The target is a RuvC-like resolvase from an unclassified Caudoviricetes virus, or possibly one domain of that protein. Its binding site combines helical surface with neighbouring loops, mixing aromatic side chains and an exposed proline with charged residues.

Target sequence: MGKTIQMRGIQTIDLAKRTRRRRGYIKDDEITYDSATVIALDPGGTTGWSLISVHPEALTTPDASILDNIFVHQHGQVDCGSHRGNLGTSLHSGISTDGEFSGVYDLAKFIHSWPCAAVVIEDFVLRTQRMDRDLLSPVRVTSAVGYSLWRKGRDYHVQSPADAKRTCTDERLKEWKMYDPYGGLRHARDADRHAILFLRRAKAKAAFRANAWPHLYGERGVYAAS

The starting design, an 83-residue minibinder: MSDFDLRPDRESLEEAERLQEEALERSRDPHLRRLARQGLRIVRKLLEVVDSDSPADRELFRRYFRLFRLVFSYFMDLFEADQ

In silico complex, binder last:
């Protein structure tokens, strides 16, 4: 228990065994880059998030399995709903009590505690003419998160919902032991789809991973070609 | 927006180390604690080579100091907010 990372909704990977083999090949002066980490978001009134860290060599070694080289996997959901979360708006000069900014504050704090993580956010796709406030919540949450990243000189990536669902079906998530039928964590699961898709794209394309993790795969990165 | 001026010298790195150790001793905020652990890994490595004249060590120091500045700036943002 003390050496195993507890991963909500995911089968625990024997991190001590994998970490010793992988971290034993990473020199101490590079210990802050001991992972290629992605944070994926499924933005909305209930925002799903997923954090996956893999050993960096898993993305550059053709026969290495991404899933077998995960040593951190966490996911959850944050309430970014537009409901009235407290009655203190009159005490704060009429500033909205909208839960969106409270949730985004928590998300931003979490994301910035992983300053070297790549961030990917599900792209908004307008499918209907019914436009109410709740249907646009993903756009508002994405904009607020994007602004927080921009202030720190960070970027985010976008991925289509269709690509993530096509790549990471429910059947595949069950095979990977990343599906919790009791959780009510649909949004976290959707964020997992995006994290896995992102990692598969990074494995497939060197320019993609160099852009995502410049400190690892960029021109002056640890795993740079040459 | 911290007033702490992180410099590439032993004194500044030792103070940055102390602040991160303080955060681990006093804070229960898991995000702040995670940043502190990450920053401590970097700064301790930087301290091992801060006084070296070796060209290889100087290059490694420059690379990791740039990254430490980034990690530490995020740490300070949360550390100051937590006070």

The binder met the target through its second and third helices, and a script chose substitutions to try on the best design so far, the working design. All structures here came from models, and their effects on binding were computed rather than measured.

The first round tried Leu78→Phe in the binder's third helix, where leucine rested against the target's Lys109. Predicted affinity rose sharply. Phenylalanine kept that contact and also reached the target's His112, suggesting that a broad ring covers this patch better. Although binder Asp29 lost its salt bridge to Lys109, the variant became the working design.

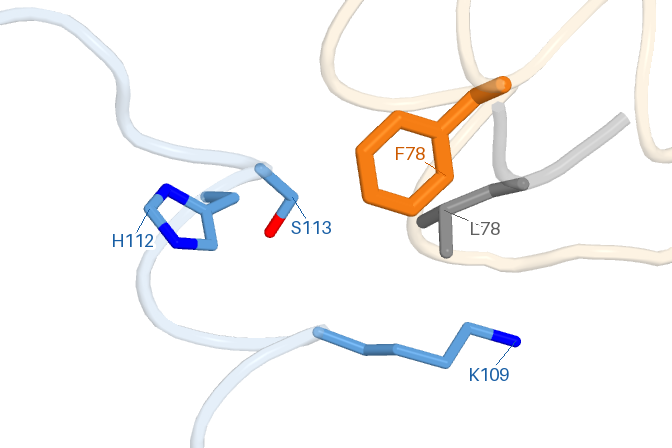
Leu78→Phe beside Lys109, His112 and Ser113, with the old side chain in gray, the new one in orange and target residues in blue. In every panel, a dashed line is a polar contact in that particular model; a bond that most other predictions lack is treated as absent in the text.

Next came Glu59→Gln + Phe78→Val, both in the third helix. Glu59 had no consistent partner, while Phe78 lay against the target's Lys109 and His112. The pair was predicted to bind much more weakly and was dropped. Gln59 only grazed the target's Ser226, and Val78 held no lasting contact. Valine was probably too short, though the two effects could not be separated.

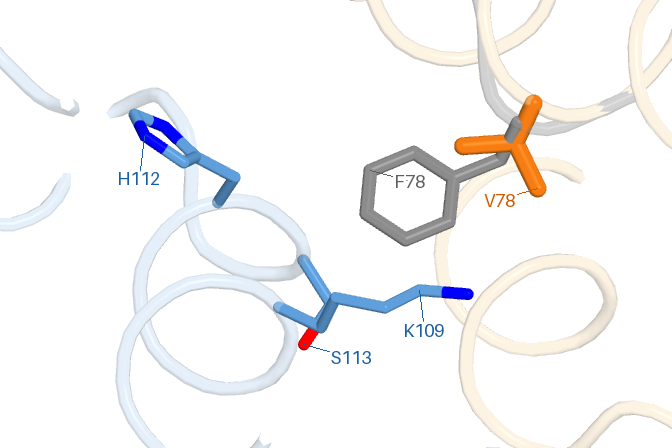
Phe78→Val near the target's Lys109, His112 and Ser113.

Round three moved to the second helix with Pro30→Ala + Leu35→Phe. Pro30 brushed the target's Met7, and Leu35 nestled against its Ser113 and Pro115. Predicted affinity fell steeply, and the variant was discarded. It could not be placed reliably on the target, so neither substitution could be singled out.

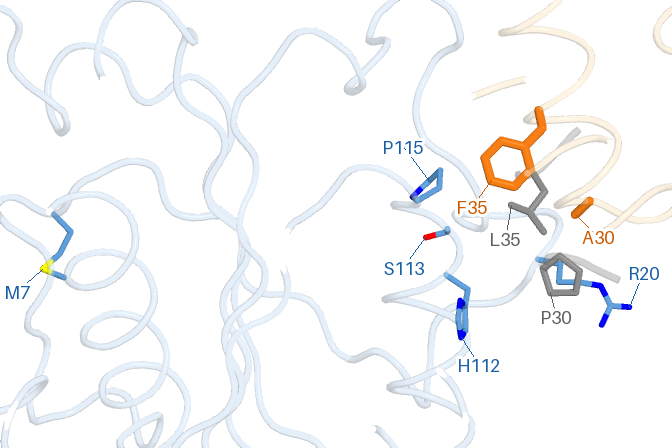
Pro30→Ala + Leu35→Phe, with target residues including Met7, Ser113 and Pro115.

Leu70→Tyr changed a third-helix residue that only skimmed the target's Pro115 and Cys116. Predicted binding was essentially unchanged, so leucine stayed. Tyrosine lay against Pro115 and hydrogen-bonded to its backbone, but binder Arg66 lost a hydrogen bond to the backbone of the target's Arg220. Gain and loss may have cancelled.

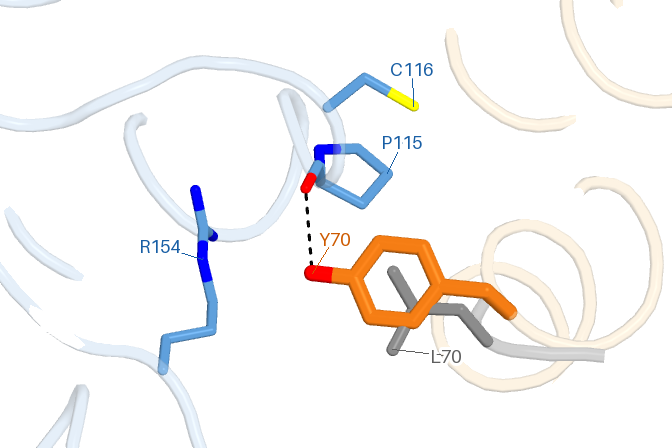
Leu70→Tyr beside the target's Pro115, Cys116 and Arg154.

Round five combined Gln38→Ile + Tyr64→Ala. Gln38, in the second helix, lightly touched the target's Tyr33 and its Ser113 to Pro115 stretch, while Tyr64, in the third, leaned on its Val222. The result was predicted to bind far worse and was set aside. No dependable binding arrangement emerged. Losing either the polar amide or the aromatic ring could have mattered.

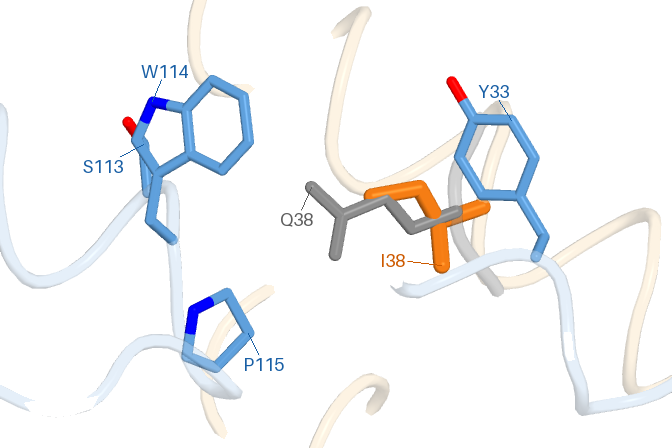
Gln38→Ile near the target's Tyr33, Ser113, Trp114 and Pro115.

Gln38→Tyr + Phe79→Leu replaced the same glutamine, along with a third-helix phenylalanine that had no regular target contact. This was predicted to impair binding severely and was not kept. Tyr38 settled against the target's Tyr33, Leu79 found no partner, and binder Arg66 lost its hydrogen bond. Position 38 may prefer a slender polar side chain, or Phe79 may have supported the binder's own fold.

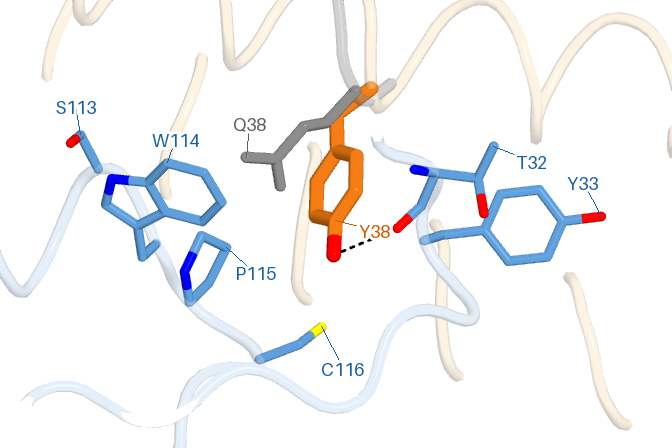
Gln38→Tyr among target residues including Tyr33, Trp114 and Pro115.

Leu35→Met + Ile42→Phe altered two hydrophobic residues in the second helix, the first touching the target's Ser113 and Pro115, the second its Tyr33. Predicted affinity dropped a long way, and both original residues stayed. The modelled placement was too uncertain to explain why, although longer or bulkier side chains can disrupt a close fit.

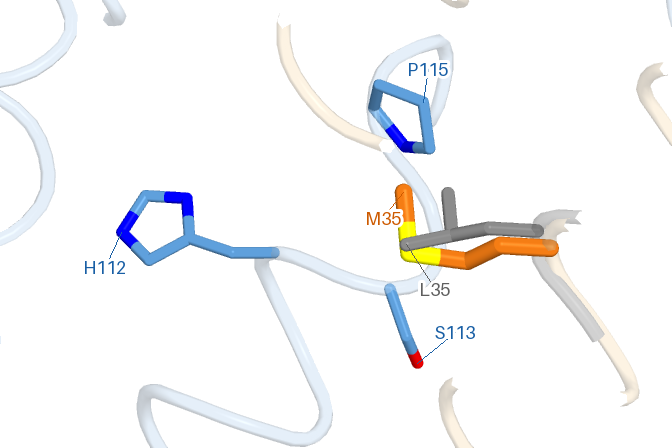
Leu35→Met near the target's His112, Ser113 and Pro115, with the variant overlaid on the earlier design's pose.

Round eight made Asp82→Glu at the end of the third helix, where aspartate had no stable contact with the target. The variant was predicted to bind more tightly and became the working design. Glutamate found no partner either, and binder Arg66 lost its hydrogen bond, so the contacts did not explain the gain. Glutamate's greater preference for helices is one possibility.

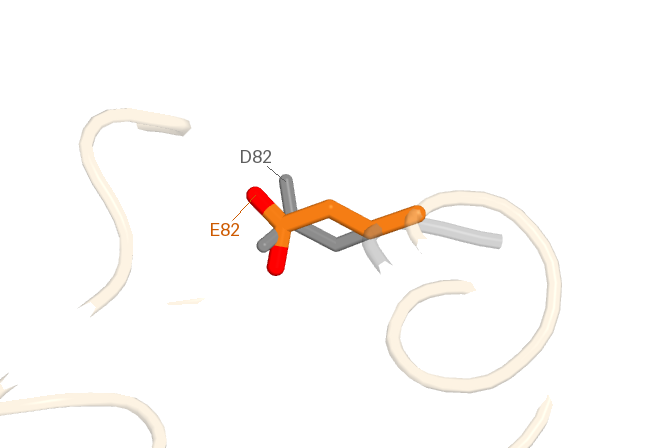
Asp82→Glu, with no target residue close enough to be drawn.

Arg41→Pro + Leu70→Tyr followed. Arg41, in the second helix, lay along the target's Thr32 and Tyr33, and Leu70 just reached its Pro115. Together they were predicted to improve binding, and both were carried forward. Pro41 sat against Tyr33, while Tyr70 again covered Pro115 and hydrogen-bonded to its backbone. Binder Arg34 gained a salt bridge to the target's Asp28, and binder Arg37 met its Asp29, though contacts with its Arg154 and Arg220 were trimmed.

Tyr70 alone had been neutral in an earlier design, hinting that proline helped, perhaps by adjusting the helix toward the acidic loop. Pro41 was never tried alone, however.

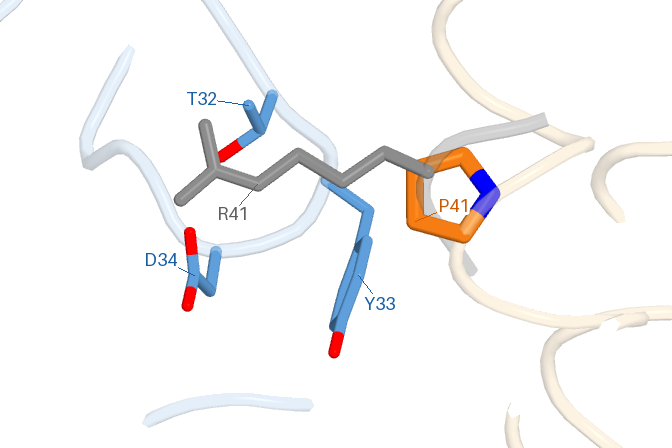
Arg41→Pro beside the target's Thr32, Tyr33 and Asp34.

Arg63→Tyr replaced a third-helix arginine that hydrogen-bonded to the backbone of the target's Arg220. Predicted affinity held about level, and arginine was retained. Tyrosine bonded to the backbone of the target's His215 instead and rested on its Val222, apparently an even trade.

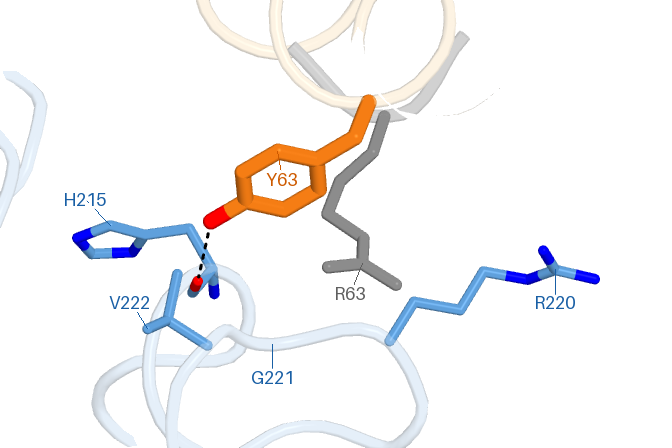
Arg63→Tyr near the target's His215, Arg220, Gly221 and Val222.

Round eleven tested Leu35→Asn by itself, changing the residue seated on the target's Ser113 and Pro115. It was predicted to bind worse, so leucine remained. Asparagine hydrogen-bonded to the backbone of the target's His112 but gave up leucine's packing, and binder Arg62 came near the like-charged Arg220. The new bond probably could not repay the lost nonpolar contact.

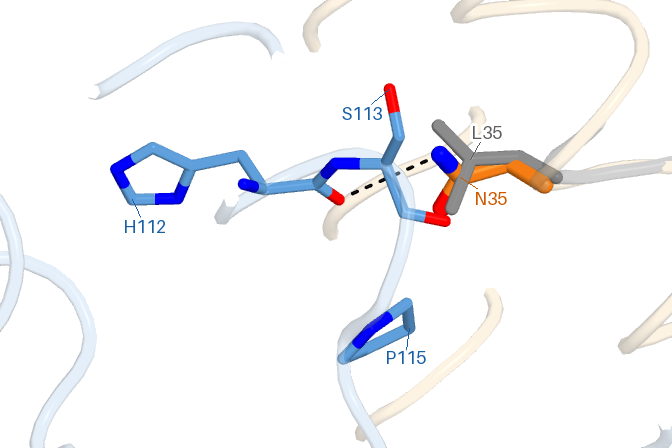
Leu35→Asn beside the target's His112, Ser113 and Pro115.

Phe78→Pro exchanged the ring covering the target's Lys109 and His112 for proline. Predicted affinity fell heavily, and the substitution was rejected. Pro78 made no lasting contact, and new ones elsewhere, including binder Phe79 against the target's Tyr105, did not compensate. Like valine, proline likely lacked the reach, and it may also have distorted the helix.

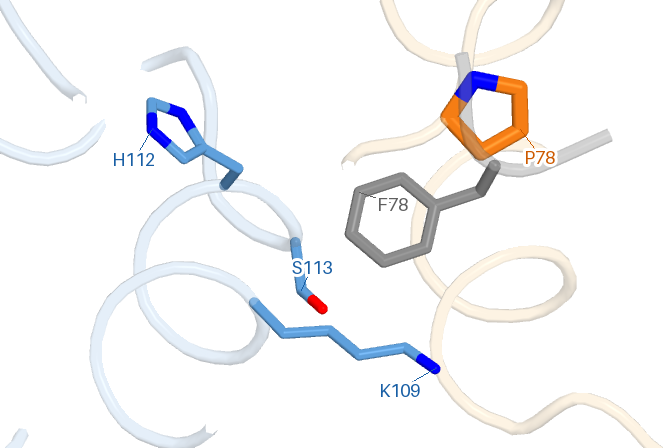
Phe78→Pro near the target's Lys109, His112 and Ser113.

Leu35→His + Tyr70→Val changed two residues touching the target's Pro115, with Leu35 also meeting Ser113 and Tyr70 supplying a backbone hydrogen bond. The pair was predicted to bind far more weakly and was left behind. His35 kept leucine's partners, but Val70 lost the bond and lay against the target's Arg154. The binder shifted, forming new contacts with His215 and Lys152 while its His31 left Lys109 and Ser113 and its Arg34 lost a hydrogen bond to Ser113. Either substitution could have unseated it.

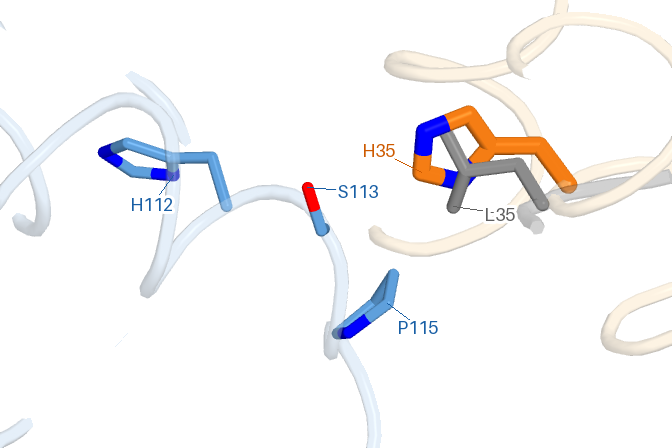
Leu35→His beside the target's His112, Ser113 and Pro115.

Leu67→Tyr enlarged a third-helix residue lying against the target's Tyr33 and His215. This was predicted to impair binding, and leucine was kept. Tyrosine touched the same residues, and binder Arg34 even gained contact with the target's Phe110, so the contacts offered no explanation. The larger, more polar ring may simply have fitted less comfortably.

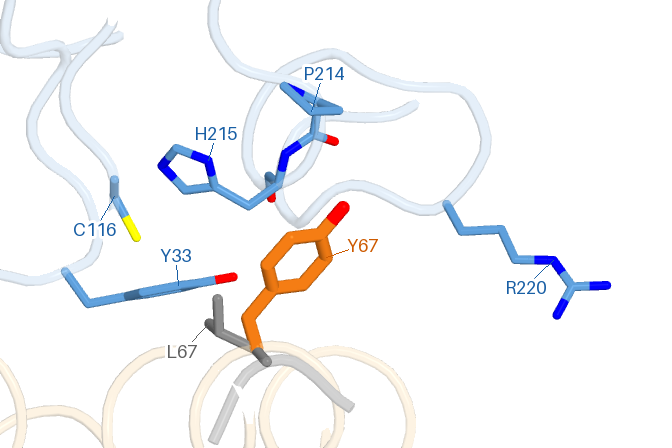
Leu67→Tyr among target residues including Tyr33, His215 and Arg220.

Ser73→Asn changed a third-helix serine in glancing contact with the target's Lys152. The variant was predicted to bind about equally well and was not adopted. Asparagine made no consistent contact, suggesting that neither residue contributed much.

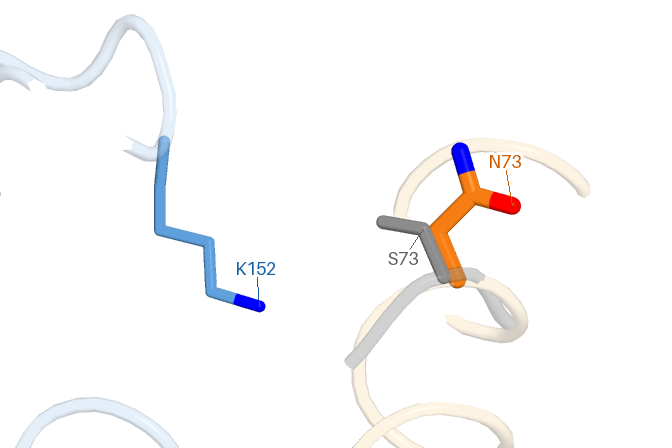
Ser73→Asn near the target's Lys152.

The best design overall was the one from round nine, carrying Arg41→Pro + Leu70→Tyr + Leu78→Phe + Asp82→Glu. It was predicted to bind much more tightly than the starting design, with a confidently modelled interface.

Its sequence: MSDFDLRPDRESLEEAERLQEEALERSRDPHLRRLARQGLPIVRKLLEVVDSDSPADRELFRRYFRLFRYVFSYFMDFFEAEQ

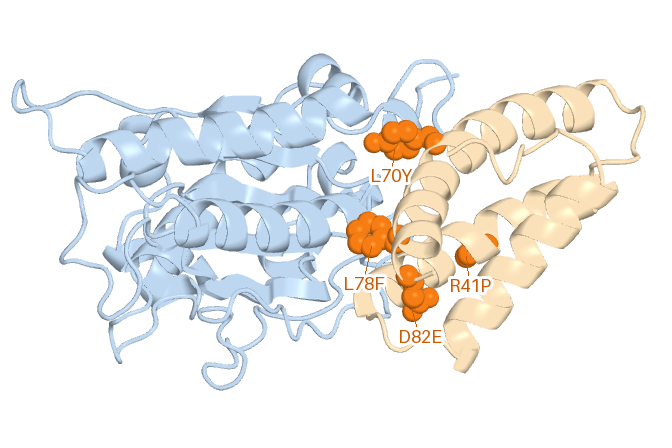
The final complex, with the target in pale blue, the binder in pale orange and side chains that differ from the start as orange spheres.

For this target, the predictions favor close packing along the stretch from Lys109 to Pro115. The clearest preferences were phenylalanine at binder position 78, spanning Lys109 and His112, and leucine at 35, against Ser113 and Pro115. Binder Tyr70, Val71 and Tyr74 also covered Pro115, while His31 lay against Lys109, Phe110 and Ser113. The target's Tyr33 anchored another patch, met by binder Pro41, Ile42, Tyr64 and Leu67.

Polar contacts completed the modelled interface, though most were not tested individually. Binder Arg34 and Arg37 paired with the target's Asp28, binder Asp77 paired with its Lys152, and binder Gln38 hydrogen-bonded to its Ser113 backbone. Glutamate was favored at binder position 82 despite making no steady contact, and positions 63 and 73 each tolerated the alternative tried.

The predictions argue against short side chains at 78, asparagine at 35 and tyrosine at 67. Other replacements at 35, and those at 38, 42 and 64, also call for caution, though they fared badly only in pairs. A new hydrogen bond alone was never enough to raise predicted affinity, so the safer course is to preserve the nonpolar packing first.